# Nanobody mutations against an MGS-like domain-containing protein

Target, an MGS-like domain-containing protein from a Sphingobacteriales bacterium: MKKMNIVIAANETNKTALIEWSYTNKNILEQHTIIAPGKTARLLKGVLLVPVLQLSPVTTGGIPELEKMVEENEVDILLFFPSLQDQDVVADKFRNLLTLASEKDILIAFNTTTANLVLQSLANNKELDIEIATLKALS

Starting binder, a nanobody numbered sequentially along its chain: QVQLAESGGGLVQPGGSLRLSCSASGGLSGIDLIGWYRQAPGKQRELVASILLIYNDLTNYADSVKGRFTISRDNVEKRVYLEMNNLKPEDTAVYYCNALYGDDEYWGQGTQVTVSS

A model of the two together, with the target as the first chain:
Amino acid sequence: MKKMNIVIAANETNKTALIEWSYTNKNILEQHTIIAPGKTARLLKGVLLVPVLQLSPVTTGGIPELEKMVEENEVDILLFFPSLQDQDVVADKFRNLLTLASEKDILIAFNTTTANLVLQSLANNKELDIEIATLKALS
Amino acid sequence: QVQLAESGGGLVQPGGSLRLSCSASGGLSGIDLIGWYRQAPGKQRELVASILLIYNDLTNYADSVKGRFTISRDNVEKRVYLEMNNLKPEDTAVYYCNALYGDDEYWGQGTQVTVSS
């Protein structure tokens, strides 16, 4: 199974939801490289047994760090959870990152439902990786 | 500001047991997560065990210590313990208590655990 670079950015004001989601998906997440900014990374370290690459907080440099990783093709999956709809952050702060991720055809999830489907597909099926590569080759 | 204090370290023979204790100024109220980390000479600090105080004391263990170590909370004494059984020479390290409180992370000063004949 190919090891993916998975970025998780979540609203830290709902710590319980992040903990529950990550614990539910623990077995899959632990097979991959997990990257997260600031406090999200610290909470994930309490749930996951594998190292979590901790980036700067979103407010103090984490977004440029993520953008650089996307530009350098170091991000396979980008999981953004609920607070992206909280007003100013979505409109301005993440706009460039999300544009870059879309241009790189990165798998993006904006809620736990989509994230769960993406992770379940990784766990169950090398076919998804093949189908994605085939679609890109057919351009 | 939270101040953490570890105790219970020492010298023990292989196969022996120790119980580490972590206490926090002001008690455990407001702490989301307590973790025990260890750092052996020449190695990076690694997570050994954690307890999620905000989610029914959910515990997590490194594979190297599963079945031998137990992390728990005592609500009466307001402490978190790491029970270490069947200790091995590779468990020798400085053990640190770590707490996530609100947006901040706090570390204790560490306690030495040495497993040697």

The structures and binding effects here are a model's plausible estimates, not measurements.

## Trial 1: D32Y + I54F

The starting binder served as the reference. Its D32, in CDR1, formed a salt bridge with target K15, while I54, in CDR2, lay against target K15 and I19. The double mutant was a poorer predicted binder and was set aside. It could not be placed reliably on the target. Losing the charge pair or adding aromatic bulk could have been responsible.

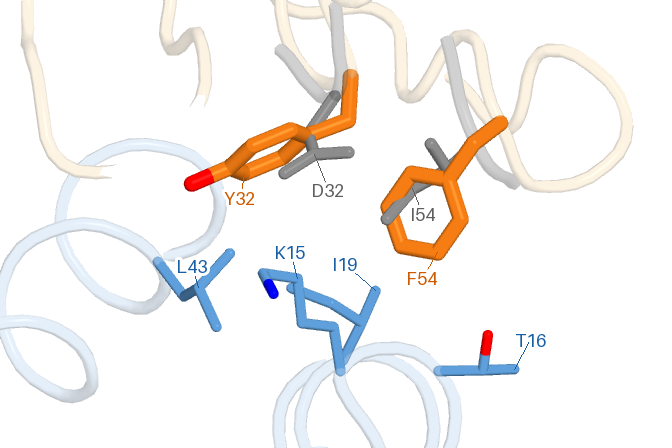
D32Y + I54F near target K15 and I19, with old side chains in gray, new ones in orange and target residues in blue. The close-ups each come from a single predicted structure, whose polar contacts are dashed; some don't hold up in repeat predictions, and the text doesn't count them.

## Trial 2: L52Y

Binder L52, in CDR2, rested against target I19. Tyrosine came out about level in the prediction, so the reference stayed. Y52 reached target I19, G46 and V47 and hydrogen-bonded to the backbone of L43 and V47. Binder Y55 meanwhile lost its contact with I19, which may have offset the gain.

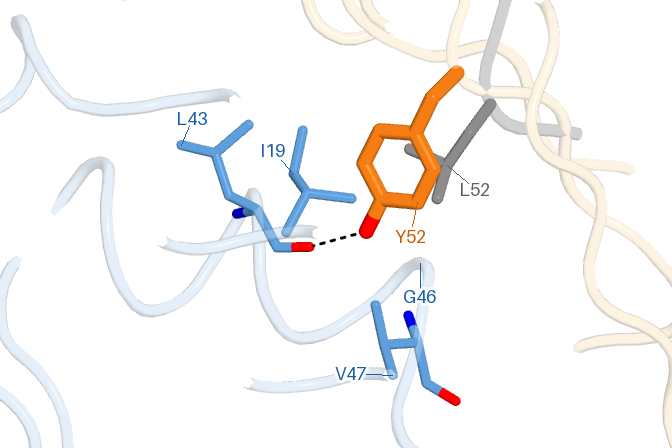
L52Y with target I19, L43, G46 and V47.

## Trial 3: L33H + D103E

Binder L33, in CDR1, touched target G46, and D103, in CDR3, leaned on target K39. The pair was inferior by the score and was dropped. No dependable binding mode emerged, so neither the more polar residue at 33 nor the longer acid at 103 could be singled out.

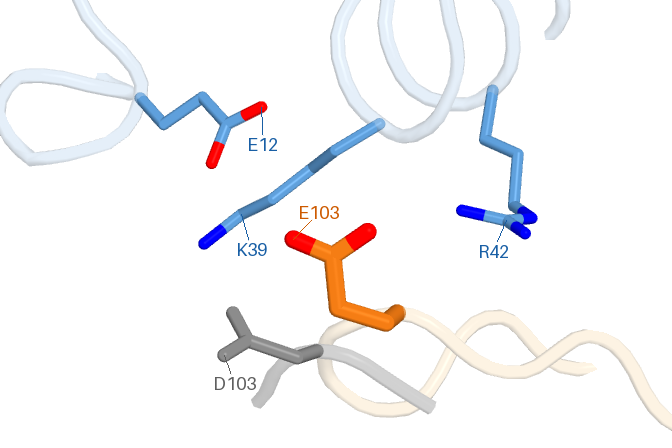
D103E with target E12, K39 and R42.

## Trial 4: Y55D

Binder Y55, in CDR2, covered target I19 and E20 on a helix. Aspartate left predicted binding about unchanged and was not adopted. D55 still touched E20, bringing two negative charges together, and no longer reached I19. The contacts did not explain why this cost so little.

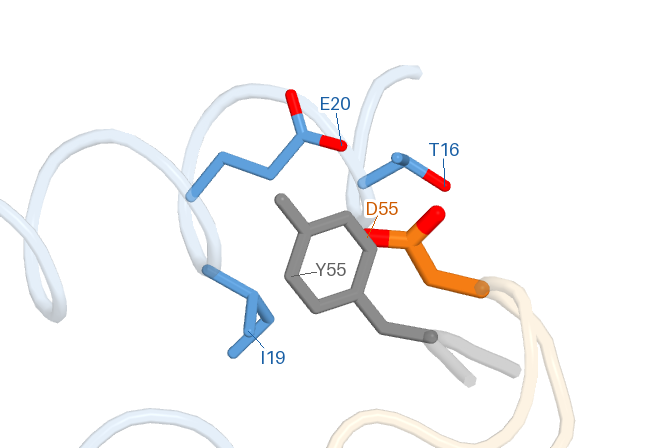
Y55D with target T16, I19 and E20.

## Trial 5: L100M

Binder L100, in CDR3, made a hydrophobic contact with target L43. The methionine variant was roughly equal by the score, and leucine stayed. M100 touched both R42 and L43 on the target, suggesting that either aliphatic side chain could cover this spot.

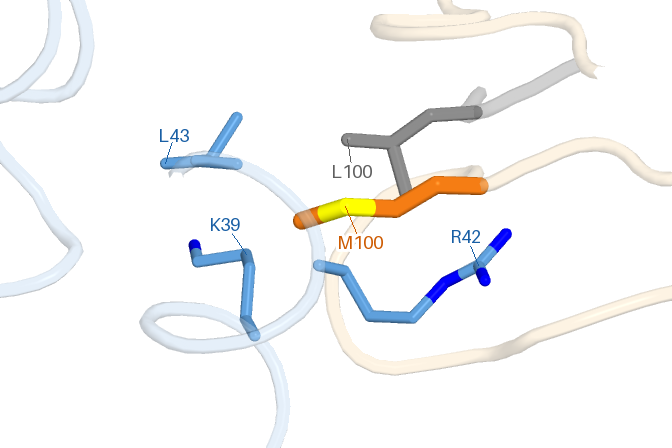
L100M with target K39, R42 and L43.

## Trial 6: Y55N + G102D

Binder Y55 lay against target I19 and E20, while G102, in CDR3, only grazed target K15. Together the mutations were predicted to strengthen binding, and this variant became the reference. N55 touched E20 without adding a like charge, and D102 had no stable target contact. Elsewhere, binder D104 gained a salt bridge with target R42, and framework L47 met target G46 and L49. The benefit may thus have been indirect, and could not be assigned to either mutation.

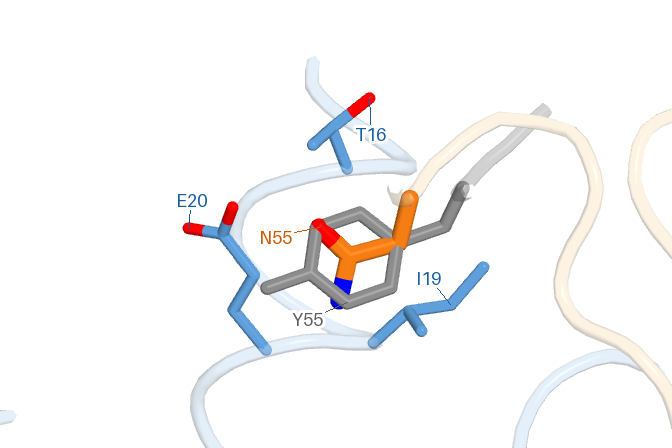
Y55N with target T16, I19 and E20.

## Trial 7: D32R + D104N

Binder D32 and D104, in CDR1 and CDR3, formed salt bridges with target K15 and R42, respectively. The variant came out far behind in the prediction and was discarded. Its position on the target was uncertain. A plausible cause was electrostatic: both acids were gone, and an arginine replaced the partner of a lysine.

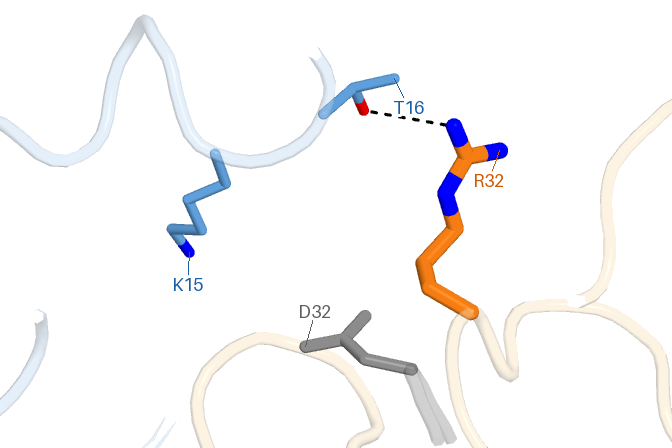
D32R with target K15 and T16.

## Trial 8: L52Y

In the reference carrying N55 and D102, binder L52 touched target I19 and Y23. Tyrosine gave a better predicted binder and was carried forward. Y52 lay against target I19, G46 and V47 and hydrogen-bonded to the backbone of L43, G46 and V47. Binder S50 and N60 also gained contacts with G46, although some others, including the salt bridge from binder D104 to target R42, disappeared.

Tyrosine probably suited this site because its ring covers nonpolar surface while its hydroxyl can bond to exposed backbone. The same mutation had been neutral in trial 2, perhaps because there it cost the contact between binder Y55 and target I19.

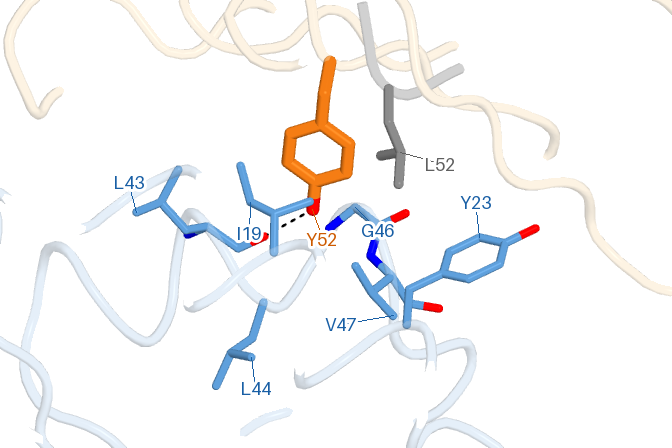
L52Y with target I19, Y23, L43, G46 and V47.

## Trial 9: Y52R + N55Q

Binder Y52 spanned target I19 and the backbone around G46, and N55 now sat against target T16. These CDR2 mutations were predicted to weaken binding greatly, so the reference stood. The model found no convincing placement. A flexible, charged arginine likely fitted the largely nonpolar site poorly, though the longer amide at 55 may have contributed.

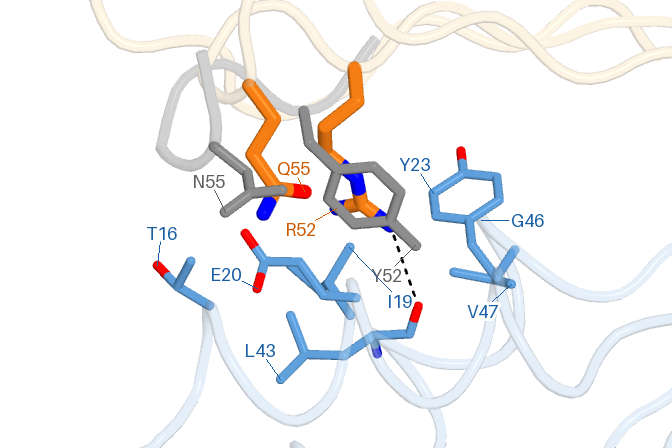
Y52R + N55Q with target T16, I19, L43, G46 and V47.

## Trial 10: Y52L + E105D

Binder Y52 supplied hydrogen bonds to the target backbone, and E105, in CDR3, lay along target R42. The variant was far inferior by the score and was not kept. L52 still touched target I19 and V47 but lost G46 and the hydrogen bonds. D105 remained against R42, while binder N55 left target T16. Trial 8 pointed to the missing tyrosine as part of the cause, but the shorter acid could also have mattered.

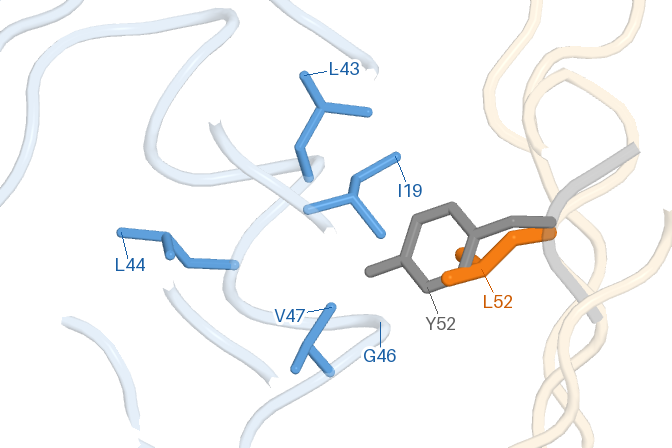
Y52L with target I19, L43, G46 and V47.

## Trial 11: S29F + N55Y

Binder S29, in CDR1, had no persistent target contact, and N55 touched target T16. The result was a much poorer predicted binder, leaving the reference in place. F29 made no lasting contact either, and Y55 still met T16, so the contacts offered no explanation for the drop.

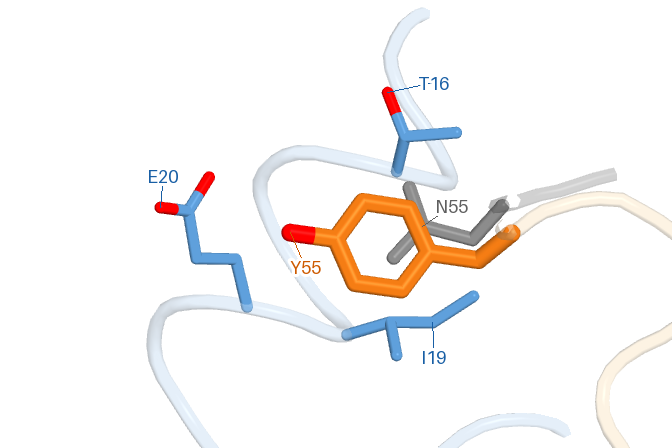
N55Y with target T16, I19 and E20.

## Trial 12: I54W + E105G

Binder I54 sat against target K15 and I19, and E105 against target R42. The combination was predicted to destabilize the complex substantially and was rejected. W54 added target T16 to its contacts, but binder N55 lost T16 and binder Y52 lost its hydrogen bond to target G46. G105 hardly reached R42. The large indole may have displaced its CDR2 neighbors, or glycine may have removed useful support near the arginine.

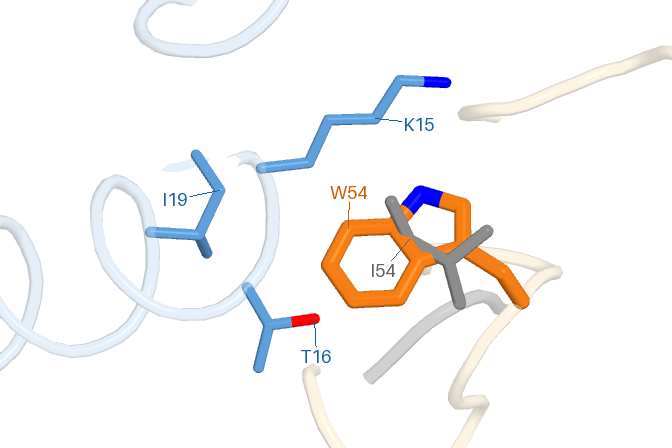
I54W with target K15, T16 and I19.

## Trial 13: L58F + L100F

Binder L58, in CDR2, touched target Y23, while L100, in CDR3, touched target R42 and L43. The variant with both phenylalanines fell far behind in the prediction and was dropped. F58 contacted target I19 as well as Y23, whereas F100 kept R42 but lost L43. A rigid ring may have fitted position 100 less well than leucine or methionine, although F58 could have shared the blame.

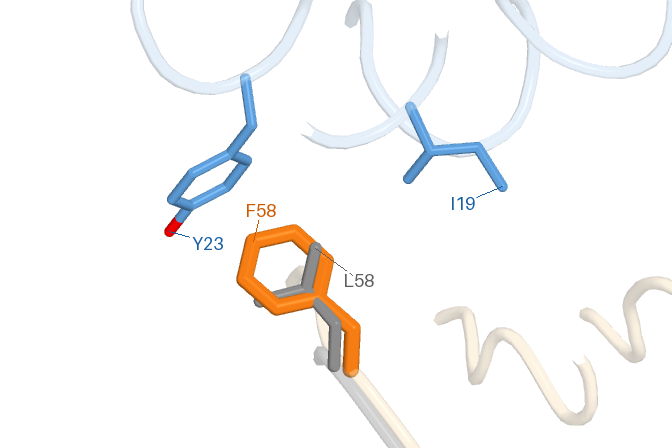
L58F with target I19 and Y23.

## Trial 14: N55D

Binder N55 rested on target T16. Exchanging its amide for an acid was predicted to weaken binding sharply, and asparagine was retained. D55 held no consistent target contact. Repulsion from target E20 was a possible cause, but aspartate had matched tyrosine in trial 4, so any penalty apparently depended on the surrounding design and the residue replaced.

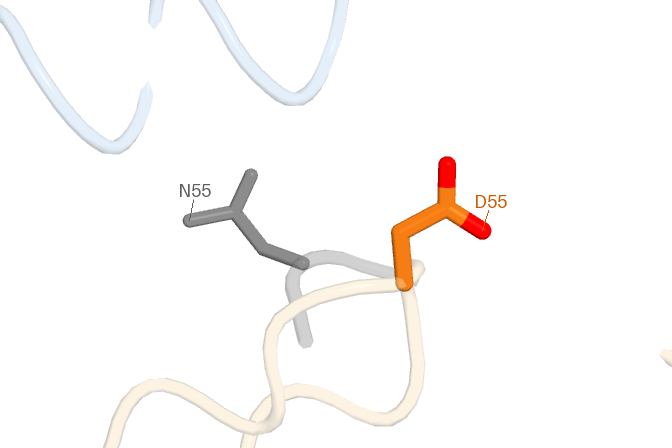
N55D, with the old binder overlaid on the new pose and no target residue near enough to draw.

## Trial 15: S50E

Binder S50, in CDR2, touched target G46 and hydrogen-bonded to its backbone. Glutamate was predicted to stabilize the complex, and this variant became the reference. E50 gave up that hydrogen bond but stayed against G46 and formed a salt bridge with target R42. Its length and charge probably let it pair with an arginine that serine could not reach. Nearby, binder L33 shifted from target G46 to L43, binder L47 moved from G46 to target K45 and L49, and binder L100 left R42.

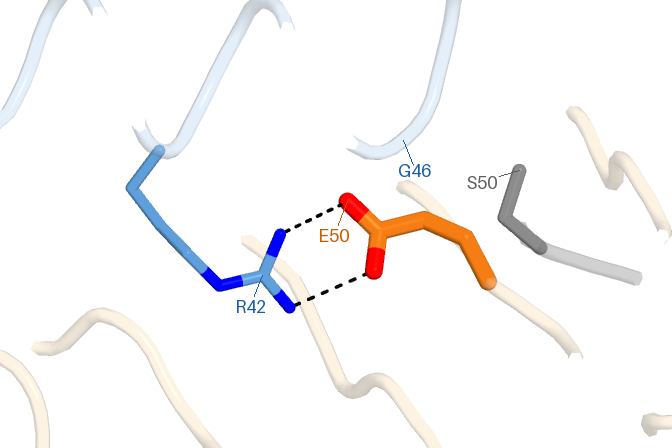
S50E with target R42 and G46.

## Trial 16: I34P + Y52V

Binder I34, in CDR1, only brushed target R42, whereas Y52 engaged target I19, G46, V47 and the L43 backbone. The double mutant was a far poorer predicted binder and was not pursued. Its binding mode was unresolved. Valine lacks tyrosine's reach and hydroxyl, and proline could have distorted the binder's backbone, so either might have done the damage.

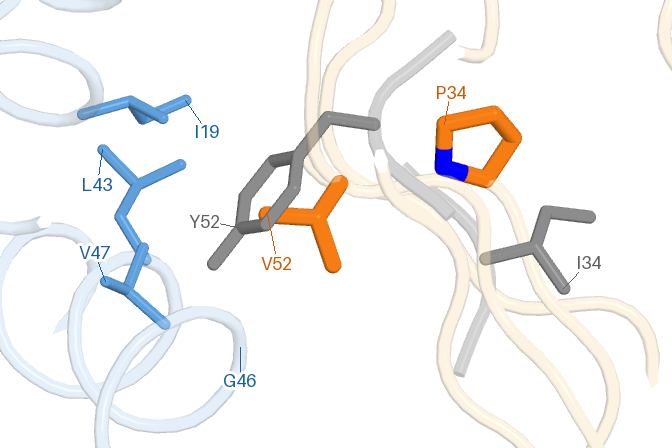
I34P + Y52V with target I19, L43, G46 and V47.

## Trial 17: L58H

Binder L58, in CDR2, now made only a glancing contact with target I19. Histidine came out far behind in the prediction, and the reference was unchanged. The variant could not be positioned with confidence. So slight a contact did not explain the loss; leucine may have helped shape the loop.

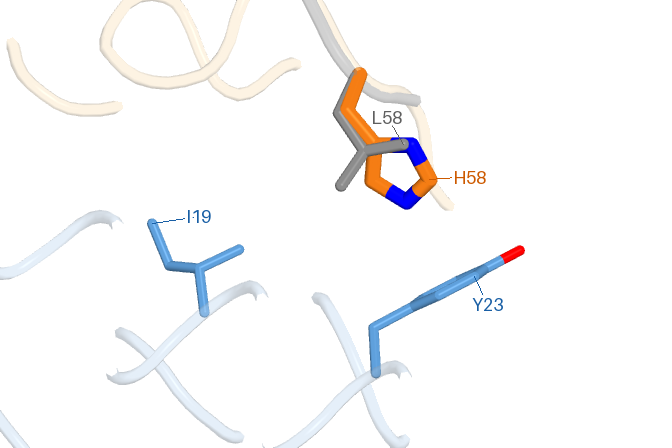
L58H, overlaid on the earlier design's pose, with target I19 and Y23.

## The resulting design

The best design was that of trial 15, carrying S50E + L52Y + Y55N + G102D. It was a far better predicted binder than the start, with a confidently modelled interface.

Final binder: QVQLAESGGGLVQPGGSLRLSCSASGGLSGIDLIGWYRQAPGKQRELVAEIYLINNDLTNYADSVKGRFTISRDNVEKRVYLEMNNLKPEDTAVYYCNALYDDDEYWGQGTQVTVSS

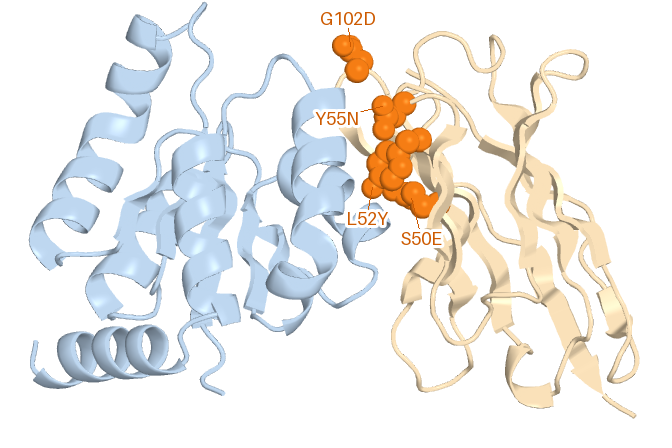
The whole final complex, with the target in pale blue, the binder in pale orange and side chains differing from the start as orange spheres.

## What the predictions favored

The predictions favored nonpolar cover for a largely helical patch comprising target I19, L43, G46 and V47. Tyrosine at binder position 52 combined this with backbone hydrogen bonds, though its advantage appeared only after Y55N + G102D. Aliphatic residues surrounded it: binder I54 met target K15, T16 and I19, and binder L33 and L100 met target L43. Methionine was tolerated at 100. In the framework, binder L47 and N60 contacted target L49, and N60 also bonded to the G46 and V47 backbone.

The target's basic residues called for acids. Binder E50 and E105 paired with target R42, D32 with K15, and D103 with K15 and K39. Of these, only the benefit of E50 was isolated. Beside target T16, the neutral amide of binder N55 was preferred to aspartate.

The predictions argued against aspartate at 55 in the later design and histidine at 58. Variants that replaced Y52, removed the acid at 32 or 105, or put aromatic rings at 54, 58 or 100 also fared poorly, but each carried another mutation, making those warnings less certain.